The target was a BFN domain-containing protein from Desulfovibrionaceae, and the sequence used may represent a single domain of it.

Target sequence: MVEMKVYGLALDEDTQVPVLVLKDLAGNTVLPIWIGAMEAMAISLALNGVSLPRPMTHDLLLSTLQALDARVVGVDVVSLQDGTYYAEIQVRQGDALRRVDCRPSDGIALALRAEAPISVHEDVLAQAATDSLQETGTGGTPVLTTEDADKWSDMLEKLNVEETKYKM

The starting design was a helical minibinder of 85 residues: DEAERQMLKMLKLIEFQVEALVRQIEIAKAKGNEERKQYVKEELVAFTSVNLGDVRDDFPDHFGGKKGRKAVKKILKLVVKGLKQ

Predicted complex (target, then binder):
């Protein structure tokens, strides 16, 4: 598992589809995940610190876990299958640790609110890099590595990261 | 006023996503992809309806105010632009 942080939200320059950009703590690896407008909105609210008078769905989910004396320990992106990313929410209740299947967008929206760590399995990073090298017509921007640091900077300039707090 | 500030932040985020959806519609039109174009039009309507409804319900005292009406009008002009594609 590689710990990553939300670097920001961007728009794919070619398609204008929202892109969730994850970056490892050292800054060597970037994982872009294409998401929908509703998912991007939920993440944007958290990234921009928007305070709402009523809980949105992900706030409600967190409050529900807290009412059951449970907490979010982390969110893991665990597999990539046929262009679909799978994630799990790690939930602790007393001595019990449970994993709950989710979309990465929902897990990450929850992790931001819970201030929980986000991690990506090495196999996911490897598979995403392979898929990007073969064809980008379905997935968009390729996964970059350390030796691609200049391409990383160039990709960020091409991605429209208007709402990010991590722009370099 | 803190409530007004939060409402305007949310409206700005809504506007950003609406602009992106309109551009997605324009791209689908330019590629001749009628199925994609219609799909994104439906997404635009659903996204806007849900999120503007949430703003109205969460900020009832400010939604109809001068700044609220201006921000909502800007968003609705973008929606009309997208739907006319």
């Amino acid at each position: 598992m590689v710990e990553m942080k939300v670097y920001g939200l961007a728009l794919d320059e070619d398609t204008q589809v929202p892109v969730l950009v994850l970056k490892d703590l050292a800054g060597n690896t970037v994982l872009p995940i294409w998401i929908g407008a509703m998912e991007a909105m939920a993440i944007s609210l958290a990234l921009n610190g928007v305070s709402l008078p009523r809980p949105m769905t992900h706030d409600l989910l967190l409050s529900t876990l807290q009412a059951l004396d449970a907490r979010v320990v982390g969110v893991d992106v665990v597999s990539l299958q046929d262009g679909t990313y799978y994630a799990e929410i790690q939930v602790r209740q007393g001595d019990a640790l449970r994993r709950v299947d989710c979309r990465p967008s929902d897990g990450i929206a929850l992790a931001l609110r819970a201030e929980a760590p986000i991690s990506v399995h090495e196999d996911v990073l490897a598979q995403a890099a392979t898929d990007s090298l073969q064809e980008t017509g379905t997935g968009g921007t390729p996964v970059l590595t350390t030796e691609d640091a200049d391409k990383w900077s160039d990709m960020l300039e091409k991605l429209n990261v208007e709402e990010t707090k991590y722009k370099m | 006023d803190e409530a007004e500030r939060q409402m305007l932040k949310m409206l700005k985020l809504i506007e950003f996503q609406v602009e992106a959806l309109v551009r997605q519609i324009e791209i689908a039109k330019a590629k001749g992809n009628e199925e994609r174009k219609q799909y994104v039009k439906e997404e635009l309507v659903a996204f806007t309806s849900v999120n503007l409804g949430d703003v109205r319900d969460d900020f009832p005292d400010h939604f109809g105010g001068k700044k609220g009406r201006k921000a909502v009008k800007k968003i609705l002009k973008l929606v009309v632009k997208g739907l006319k594609q």

The site centred on a target helix bearing Ala37, Met38, Met41, Ser44, Leu45 and Asn48. It was flanked by a stretch of strand and loop containing Leu11, Thr15, Gln16 and Val17, and by a loop running through Val50, Ser51, Leu52 and Pro53. The binder's first helix lay across all three regions, supported by its second helix and the loop that followed.

Each mutant was made from the best design so far and compared with it. All structures and outcomes were predictions from a modelled interface, not measurements.

## L13F and F16Y

The mutant combining L13F and F16Y scored far below the starting design. In the binder's first helix, Leu13 had rested against target Met41, Ser44, Leu45 and Asn48, and Phe16 against target Leu11 and Glu162. The mutant could not be placed reliably. A rigid ring at position 13 may have crowded the target helix, although the added hydroxyl at 16 could also have mattered.

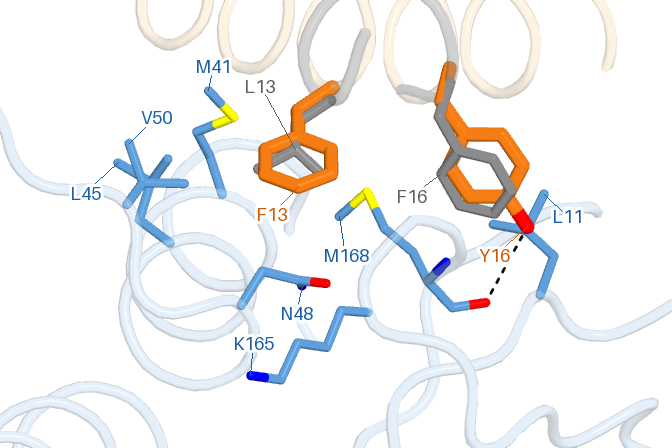
L13F and F16Y are shown with old side chains in gray, new ones in orange and target residues, including Leu11, Met41, Leu45 and Asn48, in blue. Only one of the repeated predictions is pictured each time, with dashes for its possible hydrogen bonds; the discussion ignores those that don't recur across predictions.

## Q6K and Q17A

With Q6K and Q17A, the binder scored far below the starting design. Its Gln6 had hydrogen-bonded to the backbone of target Ser51, a residue that lysine only grazed. Binder Gln17 had brushed target Pro18, Ala37 and Ala40, whereas alanine made no lasting contact. Neighbouring contacts shifted too, with binder Leu13 losing target Leu45 and Asn48, so the cost may have extended beyond the hydrogen bond.

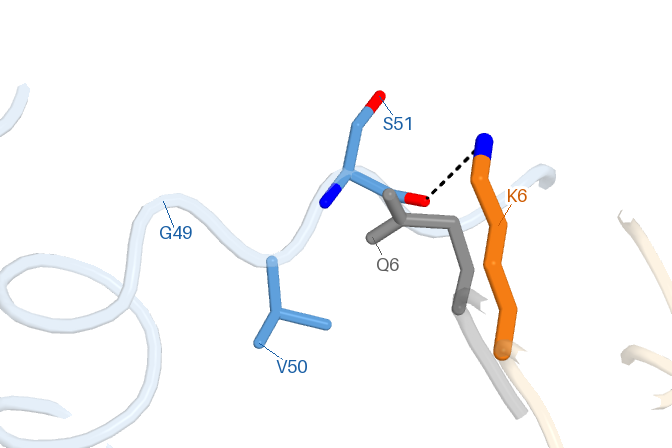
Q6K is shown beside target Gly49, Val50 and Ser51.

## M10I and F16A

Pairing M10I with F16A put the mutant far below the starting design. Binder residue 10 left target Met41 for Val50 and Leu52, while alanine at 16 gave up the ring's contacts with target Leu11 and Glu162. Isoleucine branches near the backbone and may have lacked methionine's reach, but either loss could explain the result.

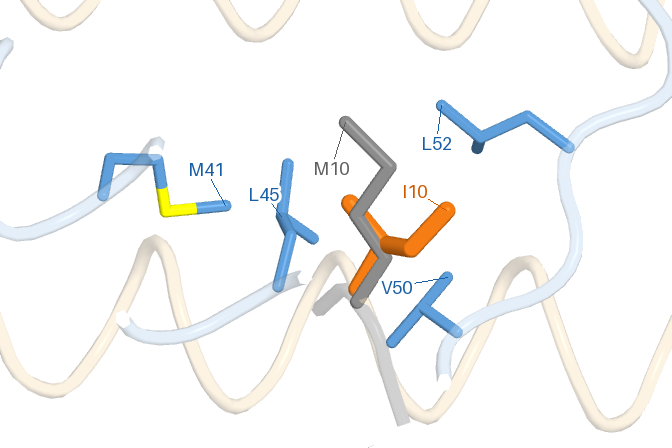
M10I is shown among target Met41, Leu45, Val50 and Leu52.

## I14T and F16A

The I14T and F16A mutant scored far below the starting design. Binder Ile14 had lain against target Met41, and no dependable arrangement of the complex emerged after the changes. A hydroxyl beside that methionine, together with removal of the binder's Phe16 ring, probably left the first helix with too little nonpolar surface.

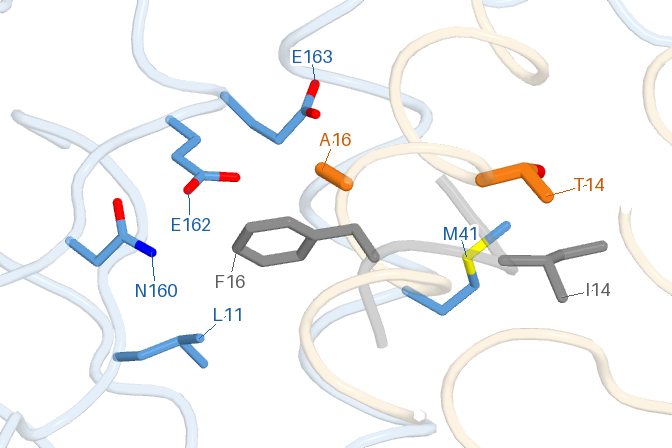
I14T and F16A are laid onto the earlier design's pose, near target Leu11, Met41 and Glu162.

## Q24V and D58E

Together, Q24V and D58E scored far below the starting design. Binder Gln24 had hydrogen-bonded to the backbone of target Gln16 and packed against Gln16 and Val17, while Asp58, in the binder's second helix, had met target Pro53. The mutant's position was uncertain. Valine's side chain cannot form a hydrogen bond, making it a likelier cause than the lengthened acid, though neither was tested alone.

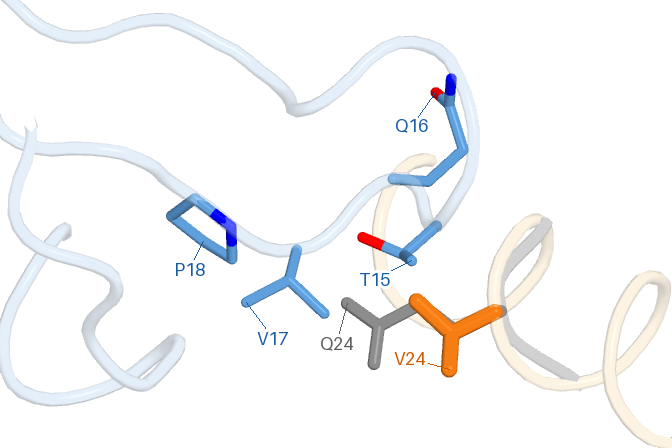
Q24V is laid onto the earlier design's pose, beside target Thr15, Gln16, Val17 and Pro18.

## Q17L and A20S

The mutant carrying Q17L and A20S scored above the starting design. Where glutamine had only skimmed the surface, binder Leu17 settled against target Ala40 and Met41, a nonpolar patch suited to an aliphatic side chain. Binder Ser20 kept alanine's contact with target Leu11 and added a hydrogen bond to the backbone of target Gln16. Binder Phe16 also gained target Leu159. Both changes plausibly helped, and both were carried forward.

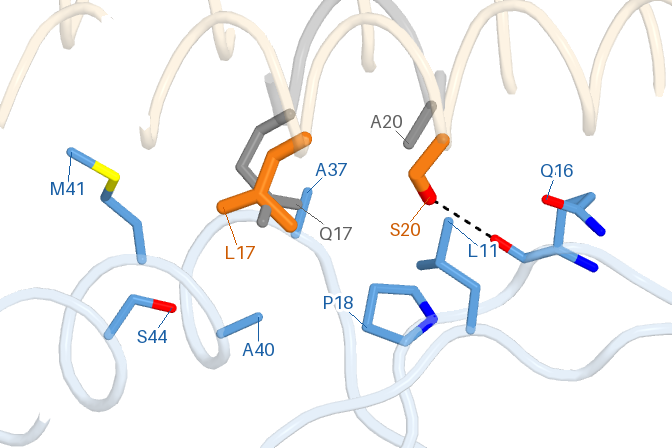
Q17L and A20S are shown with target Leu11, Gln16, Ala40 and Met41.

## Q6W and K9H

Introducing Q6W and K9H left the mutant far below the best design so far. Tryptophan spread over target Gly49, Val50 and Ser51 but lacked glutamine's hydrogen bond, and histidine added target Asn48 to lysine's contact with Val50. Binder Leu13 lost target Leu45 and Asn48. These losses apparently outweighed the gains, which included a hydrogen bond from binder Glu43 to the backbone of target Ala37.

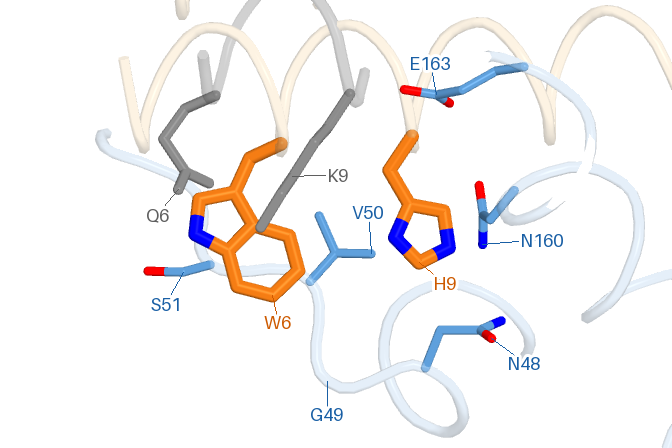
Q6W and K9H are shown along target Asn48, Gly49, Val50 and Ser51.

## M10W and L17Y

M10W with L17Y scored about level with the best design so far, and neither was kept. Tryptophan retained methionine's contacts with target Met41 and Leu45 and reached Leu52 and Met56. Tyrosine retained target Ala40 and Met41, added Pro18 and hydrogen-bonded to Ser44. However, binder Phe16 lost target Leu159 and binder Phe59 lost target Leu52, suggesting that the larger rings were accommodated at the expense of other packing.

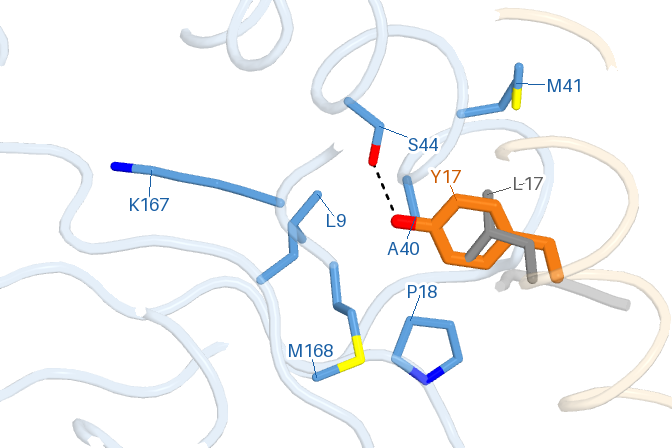
L17Y is shown with target Pro18, Ala40, Met41 and Ser44.

## E19R and Q24V

The E19R and Q24V mutant scored far below the best design so far. Binder Glu19 had made no consistent contact, whereas Gln24 had supplied a hydrogen bond to the backbone of target Gln16. Once again, a mutant with valine at 24 had no reliable placement. The repetition pointed to the glutamine's importance, without excluding an effect of the charge reversal.

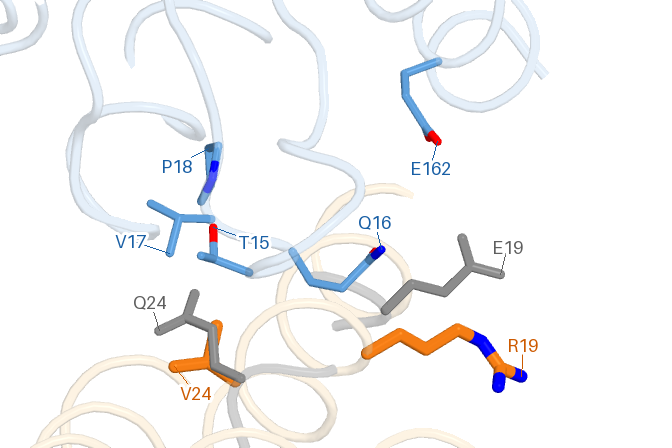
E19R and Q24V are shown near target Thr15, Gln16, Val17 and Glu162.

## M10F and K12E

After M10F and K12E, the binder scored roughly the same as the best design so far, which stayed in place. Like tryptophan, phenylalanine at 10 touched target Met41, Leu45, Leu52 and Met56. Glutamate at 12 exchanged lysine's packing against target Tyr166 for a faint contact with Met168, and binder Phe16 lost target Leu159. An aromatic residue at 10 thus seemed tolerable, with no demonstrated advantage.

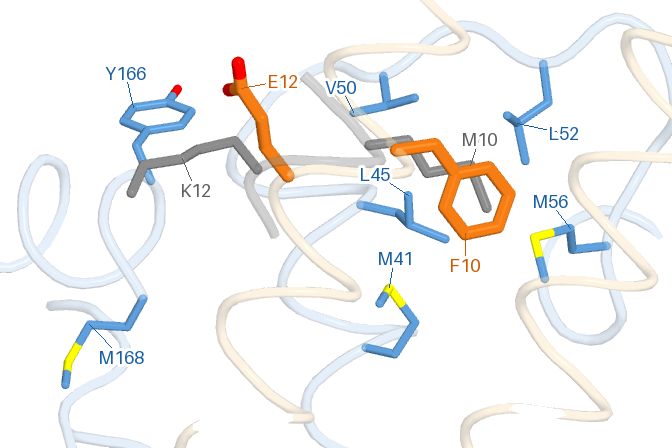
M10F and K12E are shown with target Met41, Leu45, Leu52, Met56 and Tyr166.

## K12S and L17Q

Combining K12S with the reversion L17Q scored far below the best design so far. Serine lost target Tyr166, and glutamine again merely brushed target Pro18, Ala37 and Ala40. Binder Leu13 and Phe16 also lost some packing, and new hydrogen bonds from binder Lys9 and Glu43 to the target backbone evidently did not compensate. The result fitted a need for close packing at 17, although K12S may have contributed.

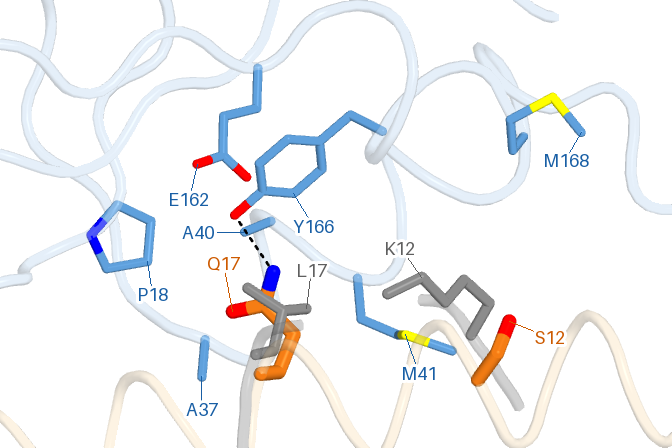
K12S and L17Q are shown near target Pro18, Ala37, Ala40, Met41 and Tyr166.

## L13H and L17M

The mutant bearing L13H and L17M fell far below the best design so far. The two leucines had covered the target helix from Ala40 to Asn48, and without them the binder found no convincing position. Since methionine preserves nonpolar character, the polar histidine ring near target Met41 and Leu45 was the more probable cause.

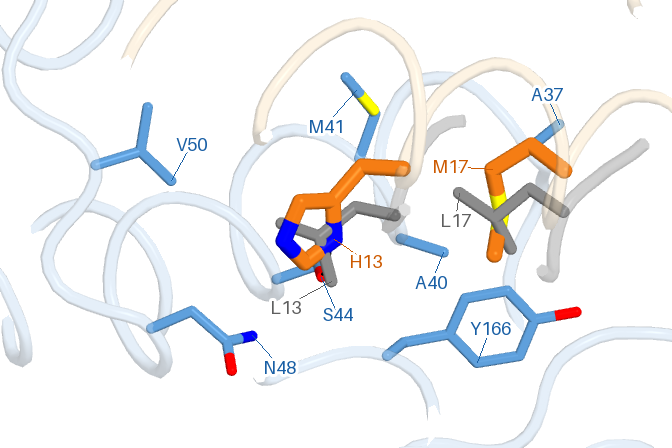
L13H and L17M are shown against target Ala40, Met41, Ser44 and Asn48.

## L13I and V80E

With L13I and V80E, the mutant scored above the best design so far, and both changes were retained. Isoleucine met the same target residues as leucine: Met41, Ser44, Leu45 and Asn48. Position 80, in the binder's third helix, had no persistent target contact before or after. Binder Asn51 newly touched target Met41, perhaps reflecting a subtly altered fit, but the contacts did not establish which change helped.

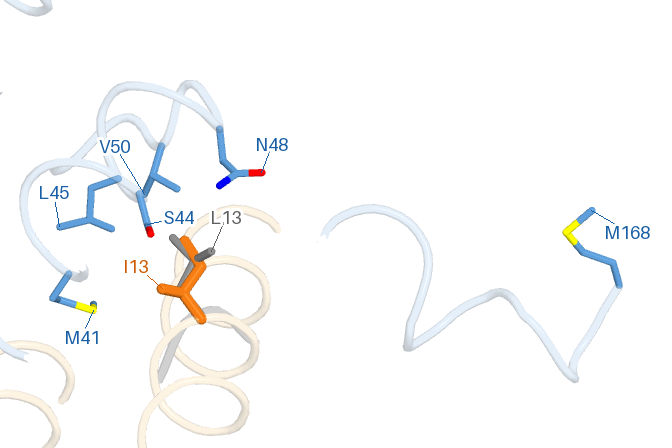
L13I is shown against target Met41, Ser44, Leu45 and Asn48.

## K12V and F47Q

K12V together with F47Q scored far below the best design so far. Binder Lys12 no longer had a regular target partner, but Phe47, in the second helix, had covered target Ala37, Met38 and Met41. The mutant yielded no trustworthy complex, most plausibly because a polar amide could not replace the ring on that hydrophobic patch.

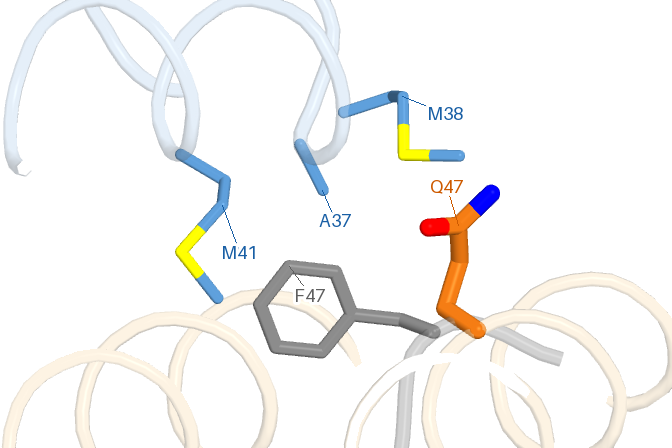
F47Q is shown beside target Ala37, Met38 and Met41.

## I13L and L17V

The I13L and L17V mutant scored below the best design so far. Position 13 kept its partners, but valine at 17 touched target Ala37 instead of Ala40 and Met41, and binder Asn51 also lost target Met41. Valine was probably too short to fill leucine's place, though the reversion at 13 may have shared the cost.

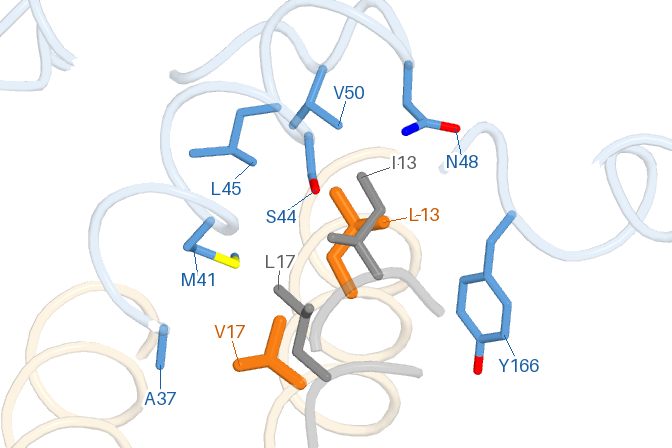
I13L and L17V are shown with target Ala37, Met41, Ser44 and Leu45.

## M10L and R23T

Making M10L and R23T took the mutant far below the best design so far. Leucine at 10 kept target Met41 and gained Leu45, which binder Ile13 lost. Threonine at 23 still touched target Gln16 but lacked arginine's hydrogen bond to it. The shorter polar reach or the redistributed packing may have been responsible, despite a new bond from binder Lys9 to the backbone of target Asn48.

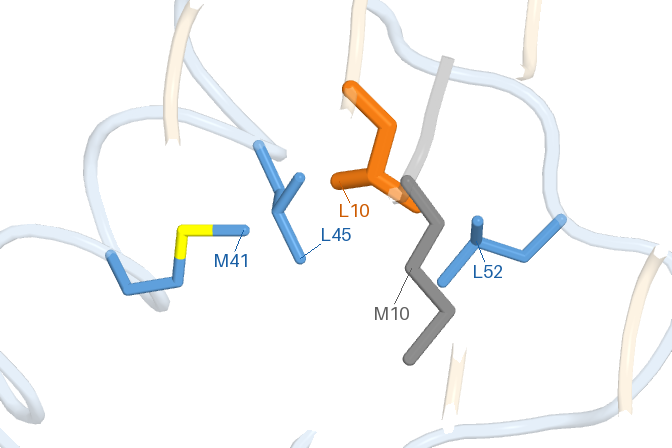
M10L is shown among target Met41, Leu45 and Leu52.

## F16V and D58Q

The pair F16V and D58Q scored above the best design so far and was carried forward. Valine gave up phenylalanine's contact with target Leu11 and only grazed Trp152. Whereas aspartate at 58 had touched only target Pro53, glutamine lay along Leu52, Pro53 and Arg54 and hydrogen-bonded to the Arg54 backbone. The longer, neutral amide, able both to donate and to accept hydrogen bonds, was the likelier source of the gain, although it was not isolated.

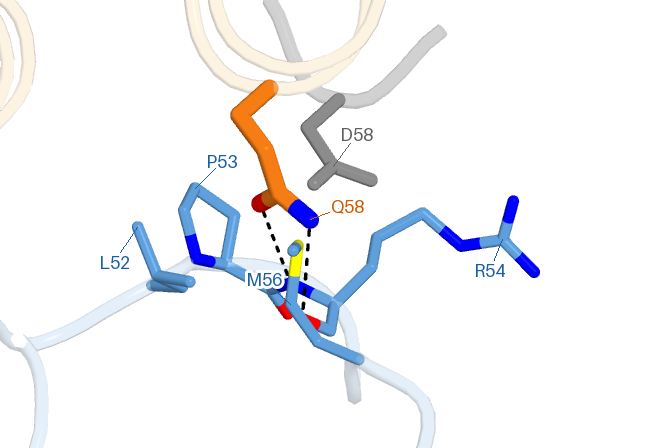
D58Q is shown beside target Leu52, Pro53, Arg54 and Met56.

## M10W and D54M

With M10W and D54M, the binder scored below the best design so far. Its Met10 already reached target Met41, Leu45 and Met56. Tryptophan added target Leu52, but binder Gln58 lost that same residue, suggesting competition for it. Binder position 54 touched target Met56 as either aspartate or methionine, and binder Lys9 gained a salt bridge to target Glu162. The contacts did not fully explain the decline.

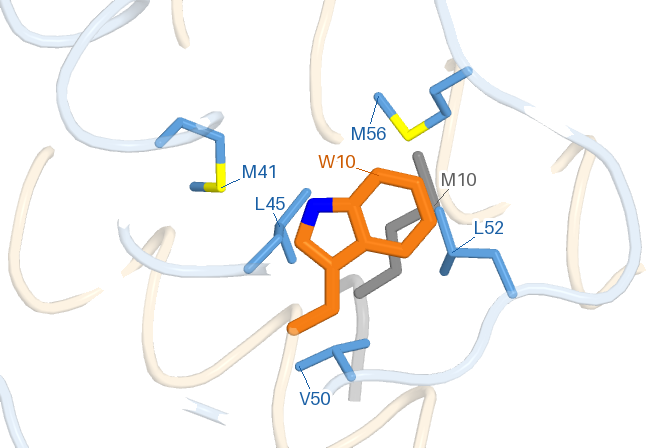
M10W is shown among target Met41, Leu45, Leu52 and Met56.

## The resulting design and the target's preferences

The best design overall carried L13I, F16V, Q17L, A20S, D58Q and V80E. It scored far above the starting design, and its interface was predicted with confidence.

Final sequence: DEAERQMLKMLKIIEVLVESLVRQIEIAKAKGNEERKQYVKEELVAFTSVNLGDVRDQFPDHFGGKKGRKAVKKILKLVEKGLKQ

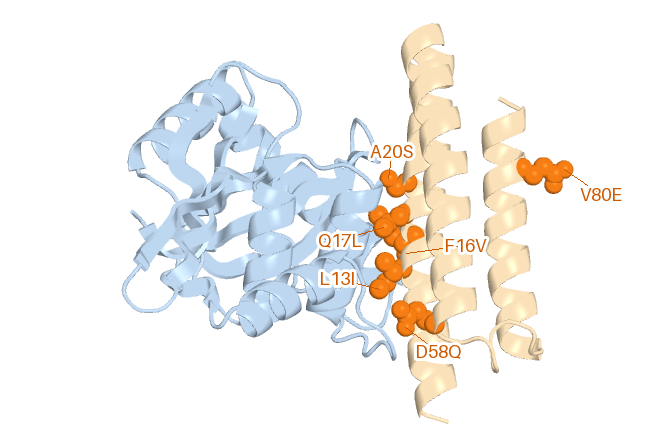
The whole final complex is shown with the target in pale blue, the binder in pale orange and side chains that differ from the start as orange spheres.

The predictions favoured a hydrophobic centre around target Met41, formed by binder Met10, Ile13, Ile14, Leu17 and Phe47, with Leu21 covering target Ala37. Position 13 appeared to need a branched aliphatic side chain, 17 one that could pack against target Ala40 and Met41, and 47 a large nonpolar one. Aromatic residues at 10 and 17 could be accommodated but brought no net gain, and the ring at 16 was dispensable in at least one setting.

Around this centre, the predictions favoured neutral polar side chains that hydrogen-bonded to the target backbone: binder Gln6 to target Ser51, binder Ser20 and Gln24 to target Gln16, and binder Gln58 to target Arg54. They also supported keeping the binder's long Arg23 beside target Gln16. Because the changes came in pairs, these preferences remained inferences. With that caution, the predictions argued against polar replacements at binder positions 13, 14 and 47, short side chains or glutamine at 17, and any exchange of the hydrogen bonds at 6 and 24 for nonpolar surface.